Client: The target is the bacterial phosphoribosylformylglycinamidine synthase subunit PurS.

Target sequence: MKARVLIRPKQGILDPQGKAVERALPALGFAGVSHVRVGRMVELEAEDGADLEGLCEKLLANPLVEDYEIETVPGTSSEGASATDPSSARIRPGVPGSEAG

Starting minibinder: SNMTFKEAADLIVEKLKEEYPDEIDEEELRLMRRSGELIAEKAKDEEMFEVNLLYMFAPLYGAAPEIIEKVMELLRQ

Consultant: All structures and binding effects here are computed predictions, not experimental findings.

Client: Round 1 changes the binder's glutamate 28 to arginine and leucine 31 to phenylalanine. Glu28 touches target Lys19 and pairs with Arg23, while Leu31 rests on target Gly12, Ile13 and Leu14. Could this boost the predicted affinity?

Consultant: No, it is predicted to reduce binding greatly, and no reliable bound arrangement emerges. Arginine may be repelled by the target's positive patch, and phenylalanine may crowd its loop. The starting design remains the incumbent, on which the next round builds.

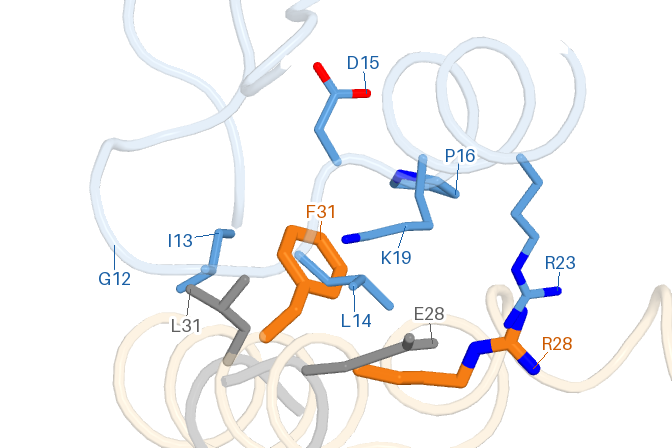
Leucine 31 to phenylalanine and glutamate 28 to arginine, overlaid on the earlier pose near target Leu14, Lys19 and Arg23, with old side chains gray, new ones orange and target residues blue. Each close-up shows one of several predicted models, with close polar atoms joined by dashes; the discussion ignores those that don't recur across predictions.

Client: Round 2 takes glutamate 19 to lysine and leucine 38 to glutamate. Binder Glu19 has no lasting target contact, and Leu38 leans on target Ile13. Is this deleterious?

Consultant: Yes, it is predicted to be deleterious. The binder's placement becomes uncertain, but a charge beside the nonpolar Ile13 is a plausible cost.

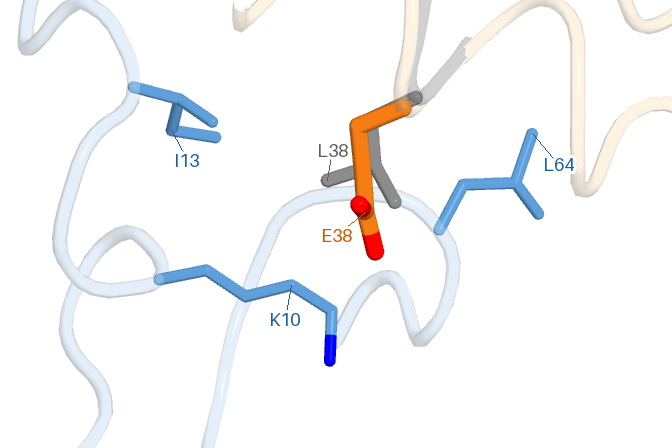
Leucine 38 to glutamate, near target Lys10, Ile13 and Leu64.

Client: Round 3 has proline 21 to alanine and leucine 60 to valine. Binder Pro21 makes no steady contact. Leu60 touches target Leu14, Pro16, Lys19, Ala20 and Arg23, with a backbone hydrogen bond to that arginine. Tighter or looser?

Consultant: Much tighter, by prediction, so both substitutions enter the incumbent. Val60 keeps target Pro16, Lys19 and Arg23, while Ala21 stays off the interface. A smaller residue may sit more comfortably against the target helix, though removing the proline could also matter.

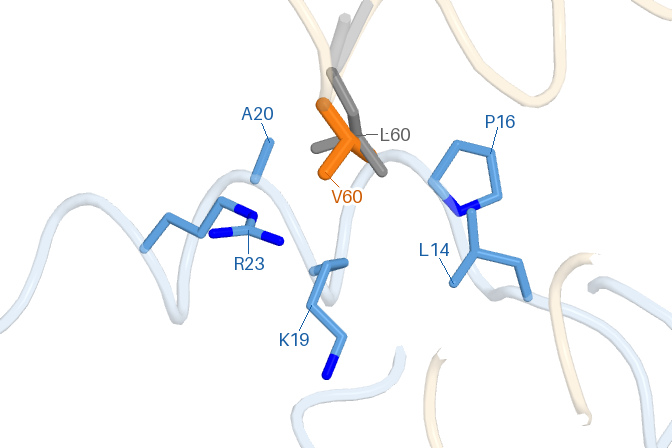
Leucine 60 to valine, among target Leu14, Pro16, Lys19, Ala20 and Arg23.

Client: Round 4 changes lysine 42 to isoleucine and methionine 56 to tyrosine. Lys42 lies against target Leu64, and Met56 nestles among target Ile13, Leu14, Pro16 and Val65. What is the expected outcome relative to the incumbent?

Consultant: It is expected to be severely impaired, with no dependable docking. A rigid ring may not fit where flexible methionine does, although either substitution could be responsible.

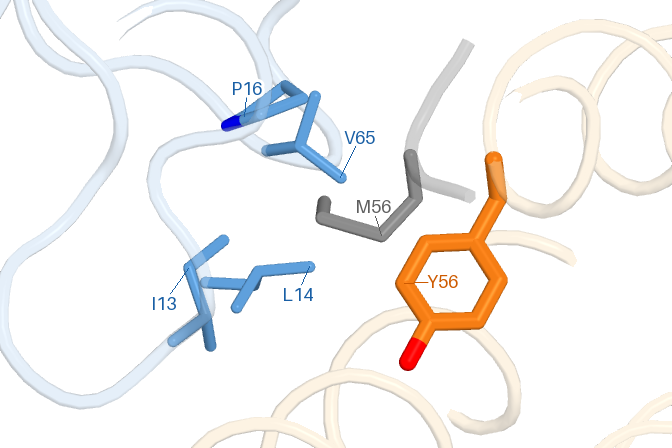
Methionine 56 to tyrosine, overlaid on the earlier pose among target Ile13, Leu14, Pro16 and Val65.

Client: For round 5, suppose lysine 15 to leucine, methionine 48 to glutamate and leucine 75 to valine are present. Of these, only Met48 steadily touches the target, at Leu64. Would this be a poorer binder?

Consultant: Yes, a far poorer one is predicted, with no settled position on the target. The contacts don't reveal why. An effect on the binder's own fold is possible.

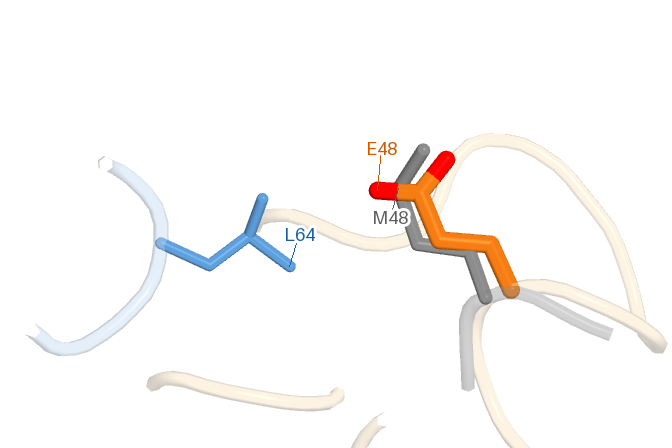
Methionine 48 to glutamate, overlaid on the earlier pose beside target Leu64.

Client: Round 6 takes glutamate 28 to glutamine and tyrosine 61 to isoleucine. In the incumbent, Glu28 forms salt bridges with target Lys19 and Arg23, and Tyr61 grazes target Leu14 and Arg23. Could this strengthen the predicted binding?

Consultant: No, the modelled binding weakens sharply, leaving the complex ill defined. Glutamine keeps glutamate's size without its charge, so lost salt bridges are a reasonable suspect, alongside the missing ring.

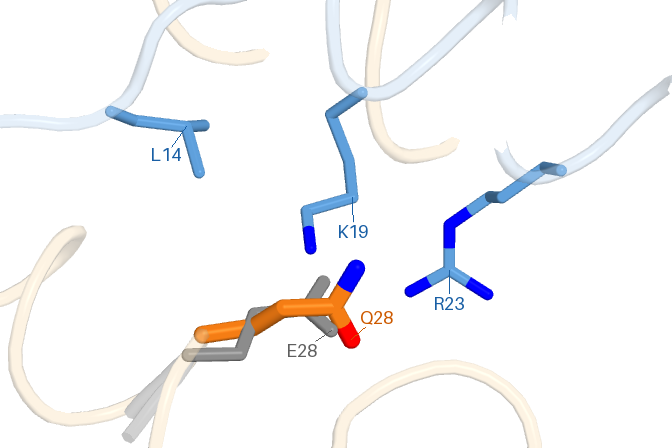
Glutamate 28 to glutamine, overlaid on the earlier pose near target Lys19 and Arg23.

Client: Round 7 has leucine 38 to valine and methionine 56 to isoleucine. Both original residues touch target Ile13, and Met56 also reaches Leu14, Pro16 and Val65. Is this harmful to binding?

Consultant: Yes, very harmful in the prediction. Val38 only brushes target Ile13 and Leu64, while Ile56 keeps Leu14 and Val65 but loses Ile13 and Pro16. Being hydrophobic seems insufficient here, since side chains that branch near the backbone have less reach.

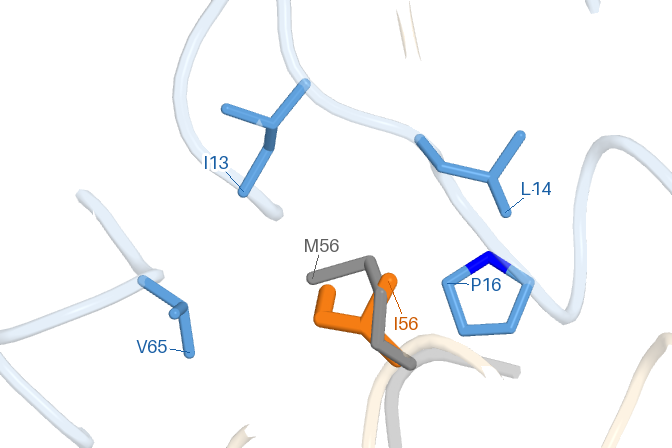
Methionine 56 to isoleucine, among target Ile13, Leu14, Pro16 and Val65.

Client: Round 8 pairs lysine 42 to isoleucine with tyrosine 61 to phenylalanine. Lys42 contacts target Leu64, and Tyr61 skims target Leu14 and Arg23. Tighter or looser?

Consultant: Much looser, as modelled, with no trustworthy placement. Both variants carrying Ile42 fare badly, hinting that lysine's long, flexible chain suits this spot, but neither tests it alone.

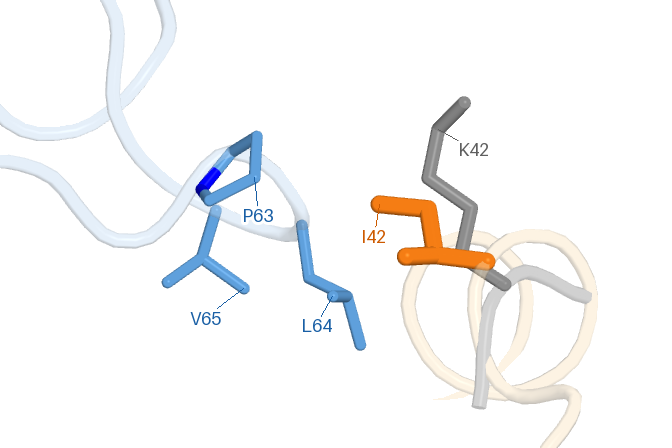
Lysine 42 to isoleucine, overlaid on the earlier pose near target Pro63, Leu64 and Val65.

Client: Round 9 changes proline 59 to leucine and tyrosine 61 to arginine. Pro59 sits on target Pro16, and Tyr61 lightly meets target Leu14 and Arg23. How should this compare with the incumbent?

Consultant: It is expected to be greatly impaired, and the binding geometry is unresolved. Leucine may spoil the fit between the proline rings, and the new arginine may repel target Arg23.

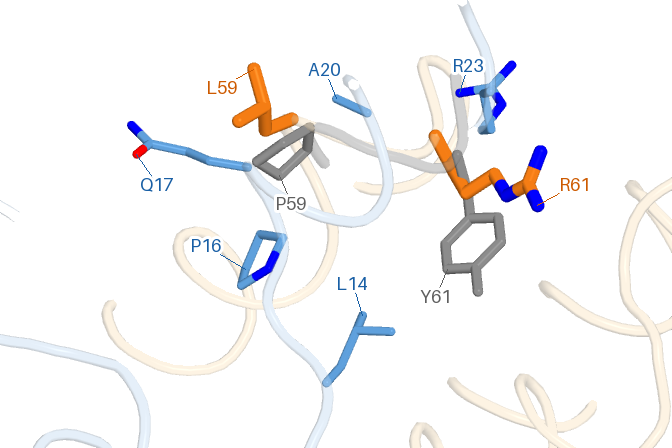
Proline 59 to leucine and tyrosine 61 to arginine, near target Leu14, Pro16 and Arg23.

Client: In round 10, suppose we have leucine 31 to glutamine and leucine 38 to alanine. Leu31 covers target Gly12 through Leu14, and Leu38 adjoins target Ile13. Would binding be poorer?

Consultant: Yes, it is expected to be far poorer. Gln31 retains only target Leu14, and Ala38 scarcely reaches Ile13 and Leu64. The target's loop probably loses much of its nonpolar cover.

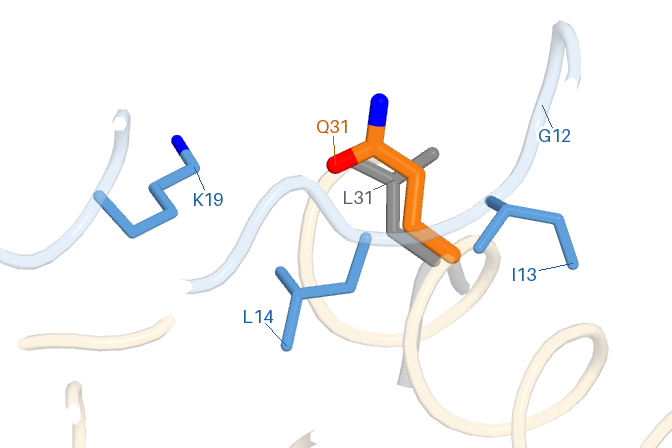
Leucine 31 to glutamine, beside target Gly12, Ile13 and Leu14.

Client: Round 11 takes leucine 31 to tyrosine and serine 35 to arginine. Leu31 lies on that same loop, where Ser35 hydrogen-bonds to the backbone of target Leu14. Could these boost the computed affinity?

Consultant: No, they are predicted to cut it steeply, and no convincing complex appears. Both replacements are bulkier, so they may push the loop away and break serine's short-range bond.

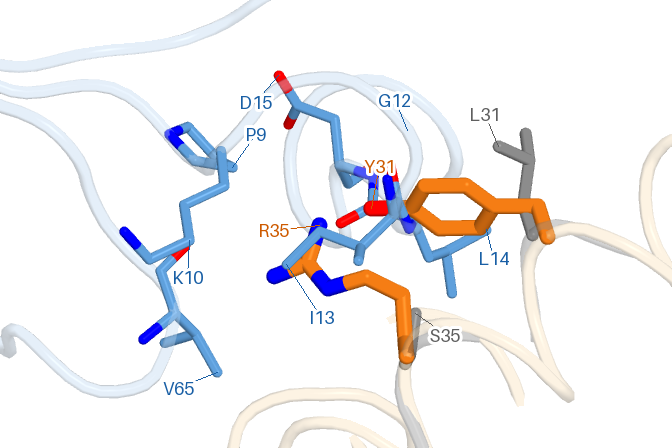
Leucine 31 to tyrosine and serine 35 to arginine, overlaid on the earlier pose near target Gly12, Ile13 and Leu14.

Client: Round 12 has glutamate 27 to valine, leucine 31 to isoleucine and asparagine 52 to isoleucine. Glu27 grazes target His35, Leu31 covers target Gly12 through Leu14, and Asn52 hydrogen-bonds to target Asn62 while touching Leu64. Is this deleterious?

Consultant: Yes, strongly deleterious by prediction, with the docking in doubt. Isoleucine cannot supply asparagine's side-chain hydrogen bond, which is one of several possible causes.

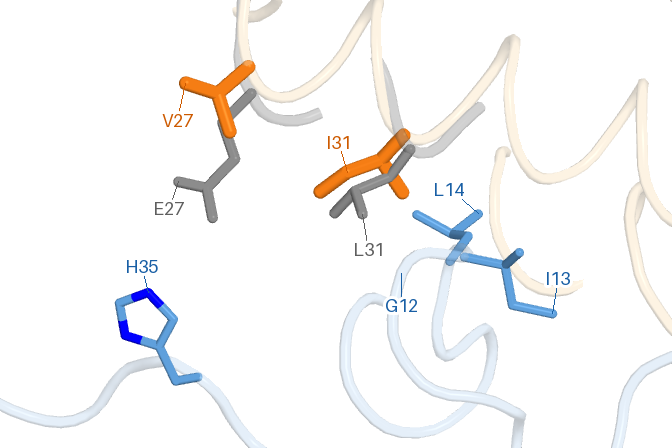
Leucine 31 to isoleucine and glutamate 27 to valine, overlaid on the earlier pose near target Ile13, Leu14 and His35.

Client: Round 13 changes glutamate 28 to serine, serine 35 to aspartate and asparagine 52 to leucine. Their polar partners on the target are, respectively, Lys19 and Arg23, the Leu14 backbone, and Asn62. Tighter or looser?

Consultant: Far looser is the prediction, without a clear binding mode. Disturbing the salt bridges and both hydrogen bonds together may remove what orients the binder.

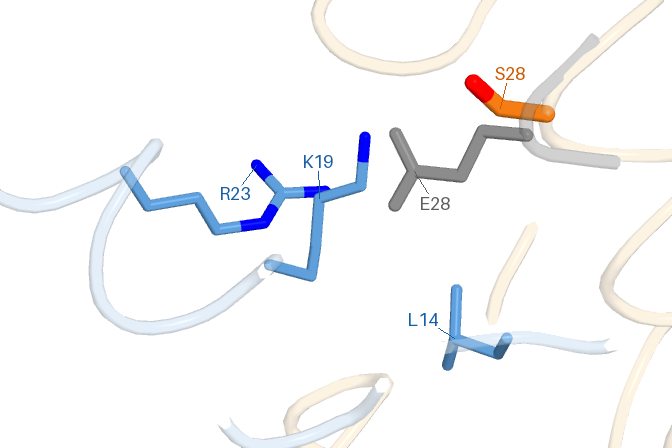
Glutamate 28 to serine, overlaid on the earlier pose near target Lys19 and Arg23.

Client: Round 14 combines glutamate 28 to glutamine with methionine 56 to tryptophan. Glu28 pairs with target Lys19 and Arg23, and Met56 sits among target Ile13, Leu14, Pro16 and Val65. What is expected against the incumbent?

Consultant: Heavy impairment is predicted, with no credible placement. The charge is lost again, and tryptophan may overfill methionine's space. Their separate costs are unknown.

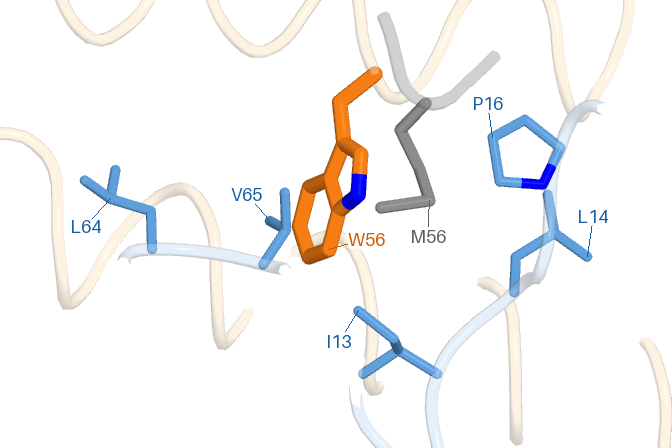
Methionine 56 to tryptophan, overlaid on the earlier pose among target Ile13, Leu14, Pro16 and Val65.

Client: For round 15, suppose leucine 38 to valine comes with alanine 43 to aspartate. Leu38 meets target Ile13, and Ala43 just brushes target Leu64. Would the binder be poorer?

Consultant: Yes, much poorer as computed, and its position is uncertain. Valine may again fall short of Ile13, while aspartate brings a charge near the greasy Leu64.

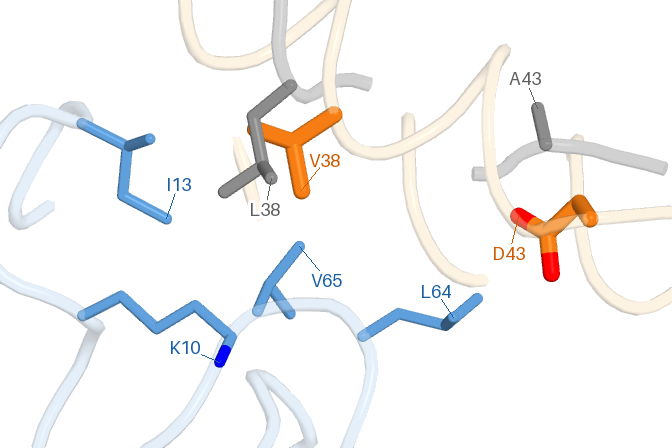
Leucine 38 to valine and alanine 43 to aspartate, near target Ile13, Leu64 and Val65.

Client: Round 16 has lysine 15 to leucine, methionine 48 to glutamate and valine 51 to glutamine. Met48 touches target Leu64, while the others make no steady contact. Could this boost the modelled binding?

Consultant: Yes, it is predicted to, and all three join the incumbent. Glu48 still lies against target Leu64, and Leu15 and Gln51 gain no lasting partner, so contacts don't explain the gain. Round 5 shares two of these substitutions, which suggests that Val75 hurts there, Gln51 helps here, or both.

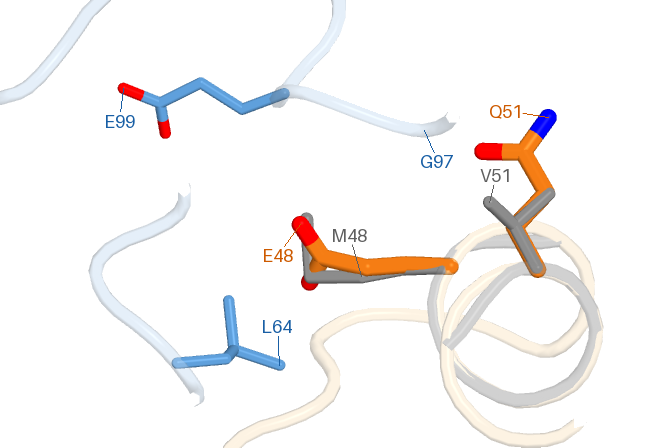
Methionine 48 to glutamate and valine 51 to glutamine, with the old binder overlaid on the new pose near target Leu64, Gly97 and Glu99.

Client: Round 17 takes leucine 31 to glutamate, proline 59 to serine and tyrosine 61 to aspartate. Leu31 covers target Gly12 through Leu14, Pro59 meets target Pro16, and Tyr61 skims target Leu14 and Arg23. Is this detrimental?

Consultant: Yes, it is predicted to be. Glu31 gains a salt bridge to target Lys19 but loses Gly12, Ser59 adds a hydrogen bond to the target's Pro16 backbone, and Asp61 has no steady partner. Binder Arg34 now touches target Gly12, and Val60 gains a backbone hydrogen bond to target Arg23. However, Val60 leaves target Pro16 and Lys19, and binder Glu23 loses its salt bridge to target Arg23. The new bonds apparently don't repay the losses.

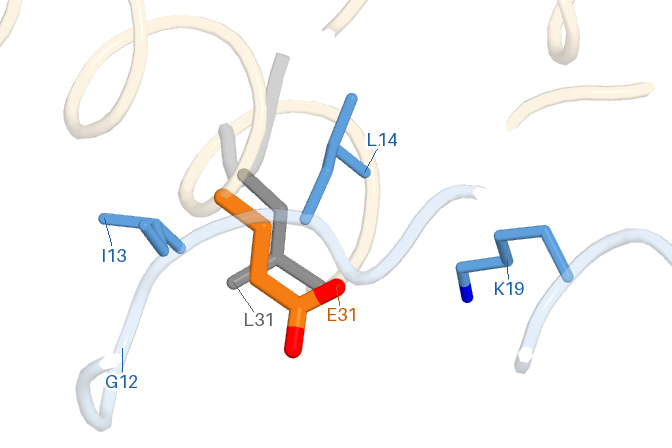
Leucine 31 to glutamate, beside target Gly12, Ile13, Leu14 and Lys19.

Client: Round 18 changes glutamate 23 to aspartate and valine 60 to alanine. Binder Glu23 pairs with target Arg23, and Val60 touches target Pro16, Lys19 and Arg23. Tighter or looser?

Consultant: Tighter, by prediction, and both are kept. Asp23 preserves the salt bridge, while Ala60 meets target Lys19 and Ala20 and makes a backbone hydrogen bond to Arg23. Binder Glu28 regains a salt bridge to target Lys19, and Tyr61 settles against target Arg23. The shorter side chains may allow a closer approach, though neither can be credited alone.

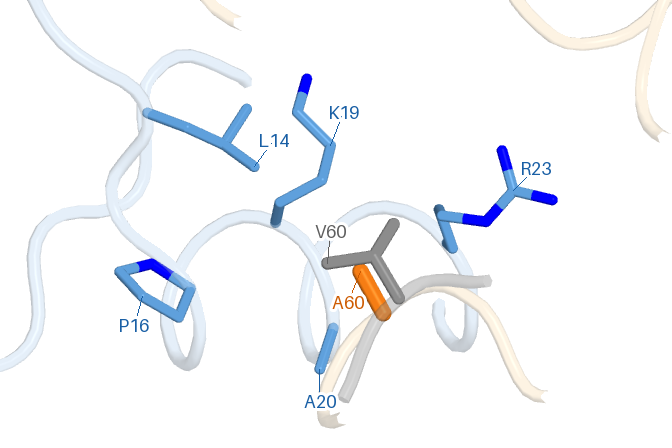
Valine 60 to alanine, near target Pro16, Lys19, Ala20 and Arg23.

Client: Which design comes out best overall?

Consultant: The incumbent from round 18, which also carries the substitutions of rounds 3 and 16. It is predicted to bind far better than the start, with a confidently modelled interface.

Its sequence: SNMTFKEAADLIVELLKEEYADDIDEEELRLMRRSGELIAEKAKDEEEFEQNLLYMFAPAYGAAPEIIEKVMELLRQ

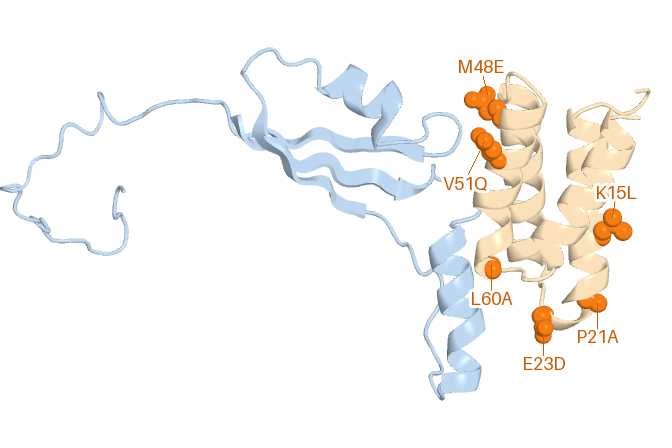
The final complex, with the target pale blue, the binder pale orange and side chains that differ from the start as orange spheres.

Client: What does this target want from a binder?

Consultant: The predictions favor a closely fitted nonpolar center. Binder Leu31, Leu38, Met56 and Phe57 cover the target loop around Ile13 and Leu14, while Tyr55 and Pro59 meet target Pro16. Binder Ile39, Lys42 and Glu48 gather around target Leu64.

Around that center, they favor acids at binder positions 23 and 28, facing the target's Lys19 and Arg23 patch, and a small residue at 60. They also favor retaining the hydrogen bonds from binder Ser35 to the target's Leu14 backbone and from Asn52 to target Asn62. The best design has further bonds from Glu27 to target His35 and from Tyr55 to target Glu66.

They disfavor removing the charge at binder position 28, placing aromatic rings at 31 or 56, and putting shorter or polar residues in place of Leu31 and Leu38. Because every round combines substitutions, these are patterns across variants, and no single position's effect is isolated.